Engineer: The target is a PhnB-like domain-containing protein from Bacilli, possibly a single domain of it, and the binder is an antibody Fv.

Target sequence: MIKKLFPYLNFEGTGREAAHFYTEVLSGKLVGMMTFGDANDGDMEGMPDSAKDLVMNAQIDLKNGDMLMISDVVPGLGMPEFKQGNNITVTLFFDNVEEGRTVFNKLAEEGNIVMELQETFWTPLYGSLTDKFGIDWQISVEVEQN

Starting design: VH: DVQLQESGPSLVKPSQTLSLTCSVTGDTRTFYQFSWIRKFPGNRLEYMGYVELDGDTFYNPSLKSRISITRDTSKNQYYLDLNSVTTEDTATYYCANDRLYYWGQGTLVTVSA VL: DIVLTQSPATLSVTPGNSVSLSCRASQSILEVLHWYQQKSHESPRLLIKYAMYLFSGIPSRFRGRGRGTRFRLSINSVETEDFGMYFCQQSFTDPYTFGGGTKLEIK

Predicted starting complex, target first:
Amino acid sequence: MIKKLFPYLNFEGTGREAAHFYTEVLSGKLVGMMTFGDANDGDMEGMPDSAKDLVMNAQIDLKNGDMLMISDVVPGLGMPEFKQGNNITVTLFFDNVEEGRTVFNKLAEEGNIVMELQETFWTPLYGSLTDKFGIDWQISVEVEQN
Amino acid sequence: DVQLQESGPSLVKPSQTLSLTCSVTGDTRTFYQFSWIRKFPGNRLEYMGYVELDGDTFYNPSLKSRISITRDTSKNQYYLDLNSVTTEDTATYYCANDRLYYWGQGTLVTVSA
Amino acid sequence: DIVLTQSPATLSVTPGNSVSLSCRASQSILEVLHWYQQKSHESPRLLIKYAMYLFSGIPSRFRGRGRGTRFRLSINSVETEDFGMYFCQQSFTDPYTFGGGTKLEIK
């Protein structure tokens, strides 16, 4: 049985700042952060000193029970070359229009809006963006019928 | 530019309710939560609680059932009520946005007979 | 509640010298610690968020570091406008709490 499905976000050196940003923006809780230096007890040959402060794993818990994980890519450890893609979008569903609007505007700070916040035929509020760390987001509001 | 401004009485008698208003102007597109903080004589700061735009609240347990934080989103105003005050509630009261990035100028409230 | 203990209570410095202020948490708060400055008759001003990130408009002579339970704020080459109170604050868990403050004053 699948126990969890969640986004694991990869960054090119900005993982620490991104973890704090998503914790703030998504009203989450940062429950752990481990650097490559924290994990290194002498077993990782070839680790550059610059990589020791990079994020190996950070976990953010959301109020609804979902989570995100975050890591930096370290080229000198046999990891693939970092490449920003466009074929995955992280979707946030809200039950409140003003909360959805606020989170969208926070995510969009210093980023690129792909679709401005607008009403659609399926939701009172939809928008999409690429944030300042290169992650693609979309928001949608789902309200109960009265 | 964002501005938060506290207003209300500067003097309140013991056992009465202290009522303050936070008026918010400027670009608040990233604000969802509004907090109240107070600073006692002697420089001790206490986080009192918050209200969200949807009406959800958090209150510091140290204030128990004495505190109420409410809002009027159409006026962009946020209200603090503190019941049954004593001289120990004498403090400068501040309102602030999400995560306490932006603070009002503060208003001194003295509780005295 | 998480107790934040700041030291020293008062720090006297000649302008141009550098100083370091301490904040200790009663339990790990990871990096979720923020620093504020408060001058006389002013509201608190956010300096540093998440232990190390300068807030917008804050001079680079301010530097934060720390993780877990021990945090420091450094001011390189103190200027006359830097005198006042400094508070640390945690937002790791509710309720948010503040340190007792460090007064930075002219020697």

How does the Fv sit?

Analyst: All structures and outcomes here are computed rather than measured, with each effect taken from comparing predicted interfaces. HC and LC are the binder's heavy and light chains, each numbered sequentially.

HC CDR-H1 lies along a target helix running from E98 to K106. LC CDR-L1 and CDR-L2 meet another target helix around R16 and H20, and HC CDR-H3 reaches E24 on that same helix. LC L30 rests on a target strand at L30 and G32.

Engineer: What does HC E52N, in CDR-H2, do?

Analyst: By the model, it is less likely to bind than the starting design. HC E52 only grazes target K63, and the variant cannot be placed with confidence. Asparagine is shorter and neutral, so it may give up an attraction to that lysine, though so faint a contact explains little.

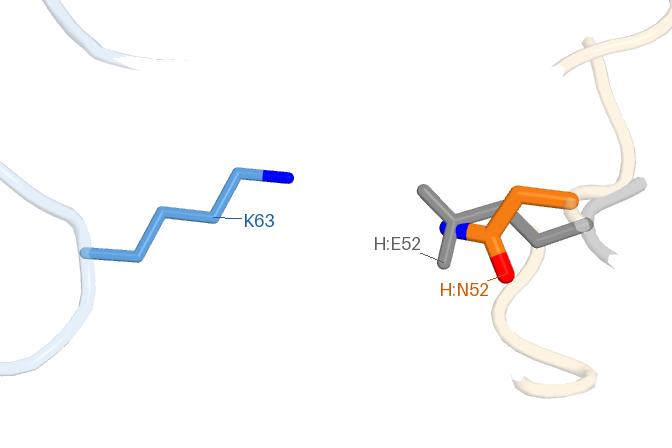
HC E52N near target K63, with the variant laid onto the earlier pose, the old side chain in gray, the new one in orange and the target in blue. Here and below, any dashes link polar atoms that lie close in one sampled model; a bond that most other predictions lack is treated as absent in the text.

Engineer: And HC T30R, in CDR-H1?

Analyst: The predicted chance of binding falls. HC T30 nestles against target N105 and K106, whereas the arginine variant has no reliable pose. A compact threonine plausibly fits this helix surface better than a long, positive side chain next to a lysine.

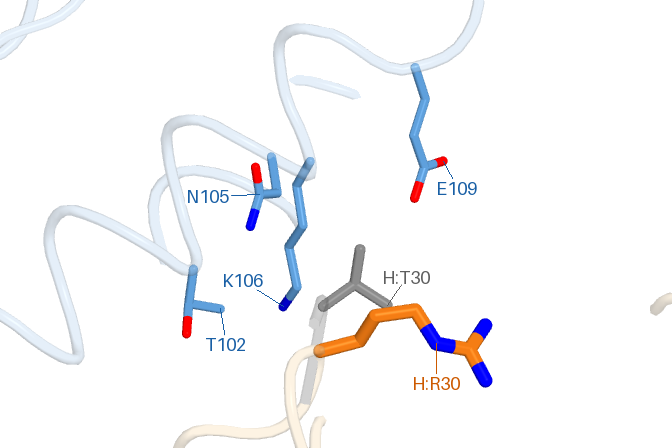
HC T30R beside target T102, N105, K106 and E109.

Engineer: How about HC T30N+F31A?

Analyst: This variant is less likely to bind, by the model, and its placement is uncertain. It replaces the threonine that meets target N105 and K106 and removes a ring that just brushes target T102. Asparagine is small and neutral, so length and charge may not be all that matters at HC 30, but either substitution could be responsible.

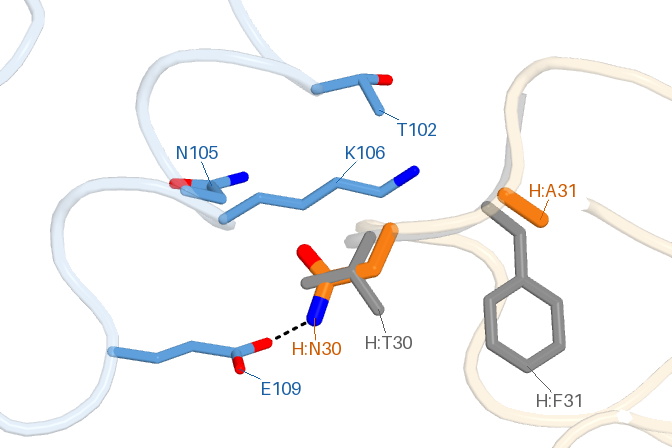
HC T30N+F31A with target T102, N105, K106 and E109.

Engineer: What happens with HC D54G + LC E31G?

Analyst: The model makes binding less likely, so the starting design remains the parent sequence. HC D54 sits near target E99, a like charge, and removing it might seem helpful. But LC E31, in CDR-L1, forms a salt bridge with target R16 and a hydrogen bond with target H20, which a glycine side chain cannot supply. No dependable pose emerges. Losing those bonds is a plausible cause, though the substitutions are not separated.

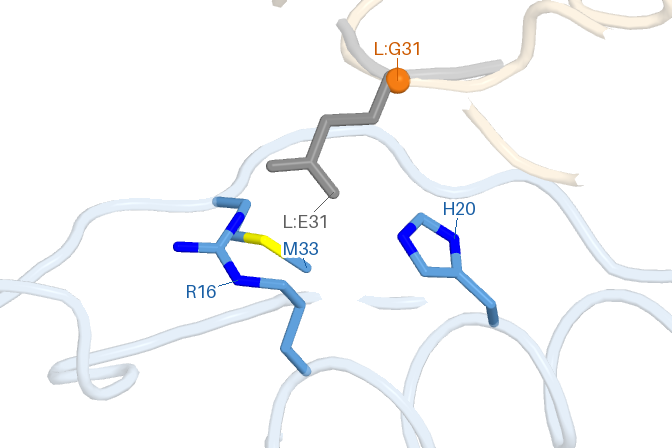
LC E31G near target R16, H20 and M33, with the variant laid onto the earlier pose.

Engineer: What about LC Y53D, in CDR-L2?

Analyst: It is far more likely to bind, by the model, and becomes the parent sequence. The tyrosine lies against target R16 and E17 and hydrogen bonds to the E17 backbone. The aspartate instead hydrogen bonds to target H20. Elsewhere, LC K49 gains a salt bridge with target E24, LC E31 contacts target M33, and LC V32 meets target L30. A short acid makes a good partner for histidine, and the spread of new contacts suggests that removing the bulky ring lets the light chain settle more closely.

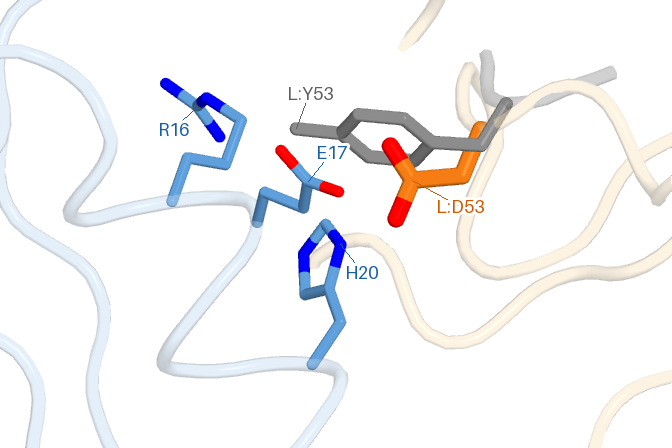
LC Y53D with target R16, E17 and H20.

Engineer: On that background, how does HC Y101L + LC F92Y fare?

Analyst: Binding becomes more likely in the model, and both substitutions join LC Y53D in the parent sequence. HC Y101, in CDR-H3, touches and hydrogen bonds to target E24, while the leucine has no lasting target contact. In CDR-L3, tyrosine at LC 92 leans on target K29 just as phenylalanine does.

The new contacts appear in CDR-H1. HC T30 gains a backbone hydrogen bond to target K106, and HC Y32 hydrogen bonds to target E99 and trades contact with target E98 for V103. The heavy chain may be reseating on that helix, but neither substitution can take the credit alone.

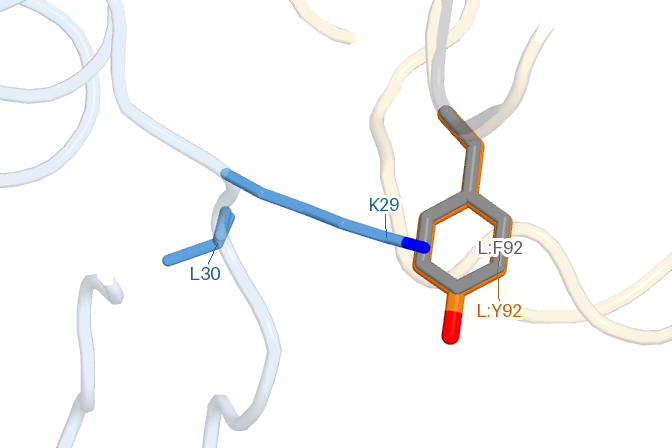
LC F92Y beside target K29 and L30.

Engineer: What does HC F31L change?

Analyst: The variant is about as likely to bind, by the model, and is not carried forward. Leucine skims target T102 much as phenylalanine does, so the ring seems dispensable. The backbone hydrogen bond between HC R29 and target N105 disappears without an evident cost.

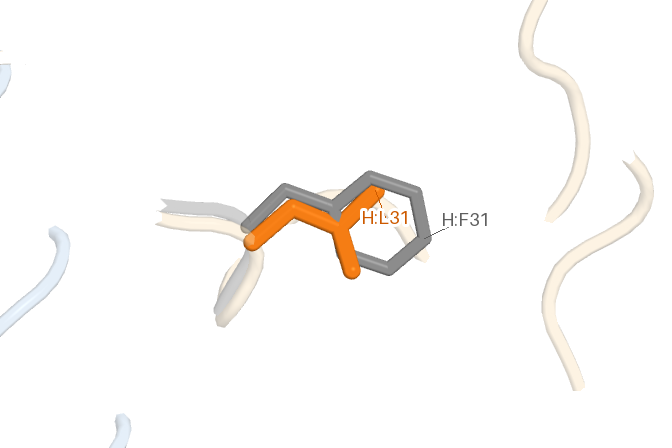
HC F31L, with no target residue close enough to be drawn.

Engineer: And HC F31W + LC Y92R?

Analyst: The model rates this pair less likely to bind. Tryptophan remains at the fringe of target T102. Arginine at LC 92 gives up the contact with target K29 and hydrogen bonds to the backbone of target L30, while LC D94 forms a salt bridge with K29. HC R29 and T30 lose their backbone hydrogen bonds, and HC Y32 leaves target V103. A ring may suit the lysine's hydrocarbon stem better than another positive charge does, or the larger tryptophan may disturb CDR-H1.

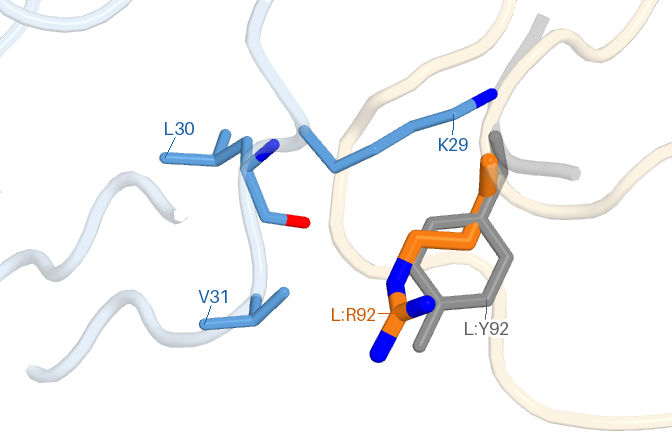
LC Y92R with target K29, L30 and V31.

Engineer: What is the effect of HC R99G, in CDR-H3?

Analyst: Predicted binding is less likely than for the parent sequence. The arginine rests against target E24, which glycine hardly reaches. HC T30 also loses its backbone hydrogen bond to target K106, HC L53 its contact with target E99, and HC D54 a salt bridge it makes with target K63 in the parent sequence. Those distant losses suggest that the arginine helps position the heavy chain, or that glycine makes the loop too flexible.

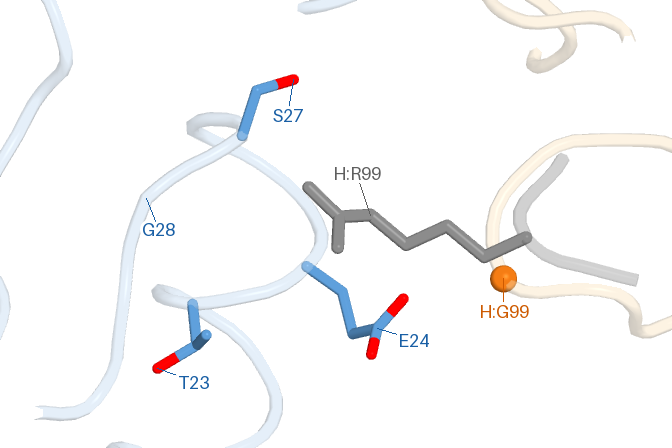
HC R99G with target T23, E24, S27 and G28.

Engineer: How about its neighbor, with HC D98K?

Analyst: That variant is far less likely to bind, by the model. HC D98 forms a salt bridge with target K106, and with lysine there the Fv has no well-defined placement. The likely reason is that charge reversal turns an attraction into a repulsion.

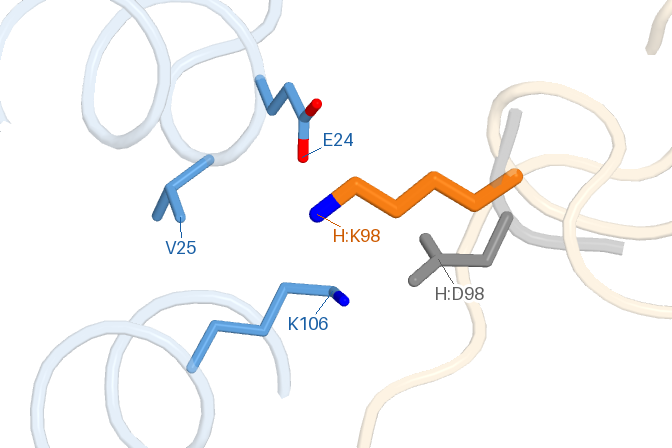
HC D98K near target E24, V25 and K106.

Engineer: What comes of HC Y32L + LC L30I?

Analyst: The modelled likelihood of binding drops. HC Y32 contacts target S27, E99, T102 and V103 and hydrogen bonds to E99. Leucine keeps most of that packing and adds target K106, but loses S27 and has no hydroxyl for the hydrogen bond. Isoleucine at LC 30 retains target L30 and G32 but misses V31.

CDR-H2 rearranges too. HC D54 and D56 lose their salt bridges with target K63, and HC L53 leaves target E99, while HC Y50 bonds to K63 and HC D54 touches target N96. HC R99 also comes near the like charge of target K29. Either substitution could contribute to the decline.

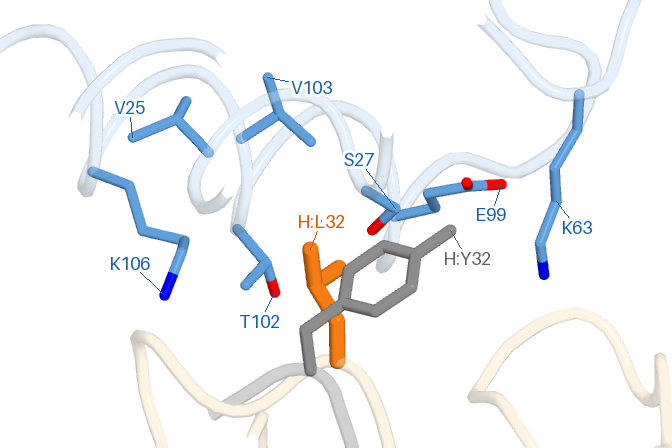
HC Y32L among target S27, K63, E99, T102, V103 and K106.

Engineer: And HC R99G + LC L30I?

Analyst: It too is less likely to bind than the parent sequence, by the model. Glycine again gives up most of the contact with target E24, and isoleucine again misses target V31. LC D94 gains a salt bridge with target K29, but HC T30, Y32 and L53 each lose some hold on the target helix. HC R99G is unfavorable by itself, so this shows only that the isoleucine does not rescue it.

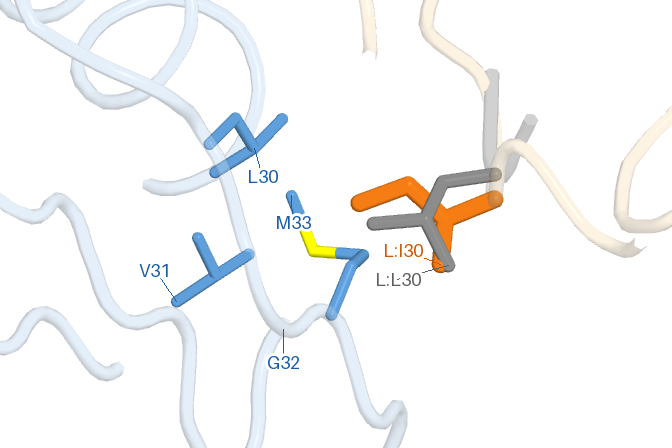
LC L30I against target L30, V31, G32 and M33.

Engineer: What does HC D54Q do?

Analyst: It lowers the predicted chance of binding. The aspartate is close to target E99, but it also has its salt bridge with target K63. Glutamine removes both the repulsion and the bridge, and only brushes target N96 and E99. HC R29, Y32 and L53 lose helix contacts as well. The acid seems worth more than its repulsion costs, which also fits the earlier variant containing HC D54G.

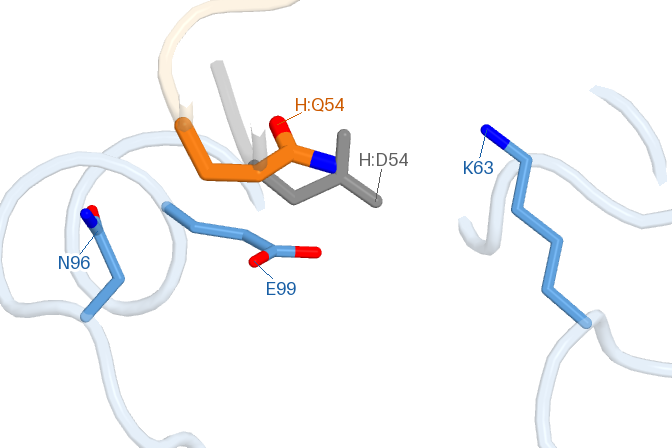
HC D54Q near target K63, N96 and E99.

Engineer: How does LC L30F compare?

Analyst: By the model, it is less likely to bind. Leucine spans target L30, V31 and G32, while phenylalanine keeps only V31 and G32. The backbone hydrogen bond from HC R29 to target N105 is lost too. Since isoleucine also covers less of this strand, shape seems to matter more here than hydrophobic bulk.

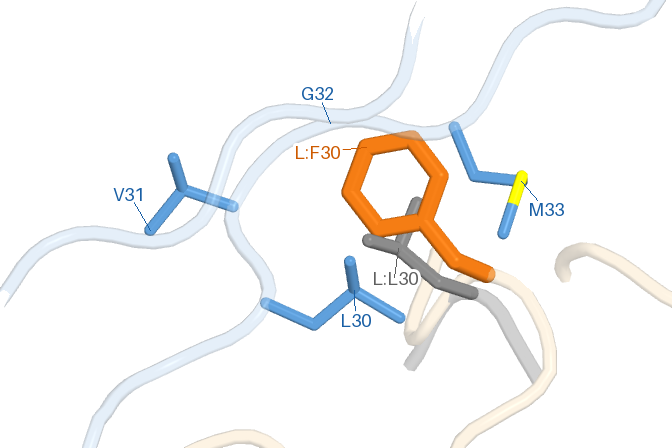
LC L30F against target L30, V31, G32 and M33.

Engineer: What about LC Y50I+Y92K?

Analyst: The model finds it far less likely to bind. LC Y50, in CDR-L2, lies across target H20 and E24 and hydrogen bonds to E24, while isoleucine retains only H20. Lysine at LC 92 leaves target K29 and makes just glancing contact with target L30 and V31. LC D94 pairs with K29, but LC L30 loses target V31, LC E31 loses target M33, and HC R29 loses its bond to target N105. The missing hydroxyl and the added positive charge are both plausible causes, and their shares are unknown.

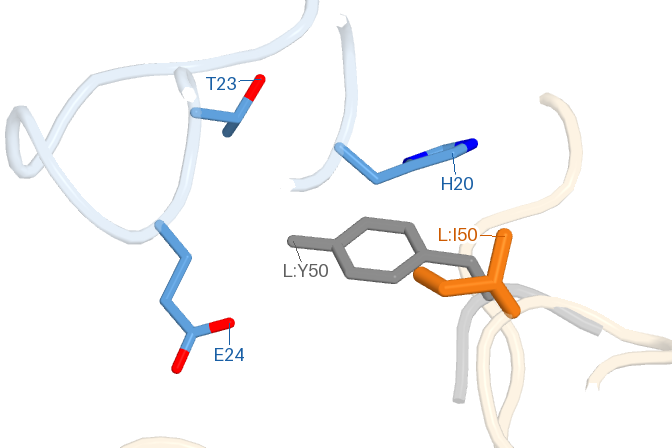
LC Y50I with target H20, T23 and E24.

Engineer: Which design is best overall?

Analyst: It is HC Y101L + LC Y53D + LC F92Y. By the model it is far more likely to bind than the starting design, with moderate confidence in the predicted interface.

Final design: VH: DVQLQESGPSLVKPSQTLSLTCSVTGDTRTFYQFSWIRKFPGNRLEYMGYVELDGDTFYNPSLKSRISITRDTSKNQYYLDLNSVTTEDTATYYCANDRLLYWGQGTLVTVSA VL: DIVLTQSPATLSVTPGNSVSLSCRASQSILEVLHWYQQKSHESPRLLIKYAMDLFSGIPSRFRGRGRGTRFRLSINSVETEDFGMYFCQQSYTDPYTFGGGTKLEIK

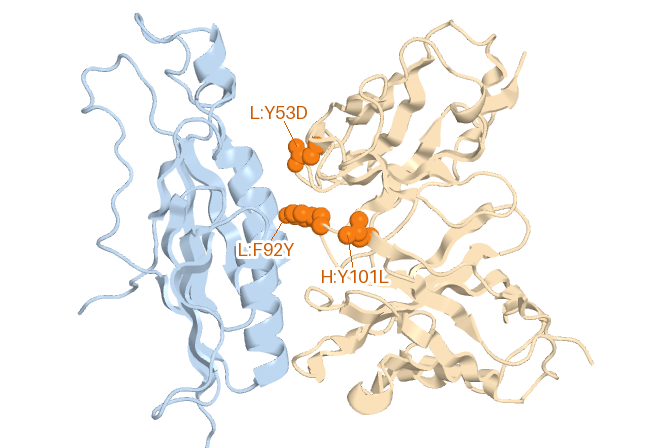
The whole final complex, with the target in pale blue, the binder in pale orange and the side chains that differ from the start as orange spheres.

Engineer: So what does this target want from a binder?

Analyst: The predictions favor acids facing its basic residues: HC D98 at target K106, HC E52, D54 and D56 around target K63, and LC E31 at target R16. They strongly favor aspartate over tyrosine at LC 53, beside target H20. Target E24 is met by HC R99 and LC K49.

They also favor compact threonine at HC 30 and leucine at LC 30, while HC 31 accepts phenylalanine or leucine. Tyrosines that both pack and hydrogen bond appear to suit HC 32 and LC 50, and a ring suits LC 92, although those positions are only changed alongside others.

The predictions argue most clearly against reversing the charge at HC 98. They also disfavor neutralizing the CDR-H2 acids, glycine at HC 99, arginine at HC 30, phenylalanine at LC 30 and, less certainly, a positive charge at LC 92 beside target K29.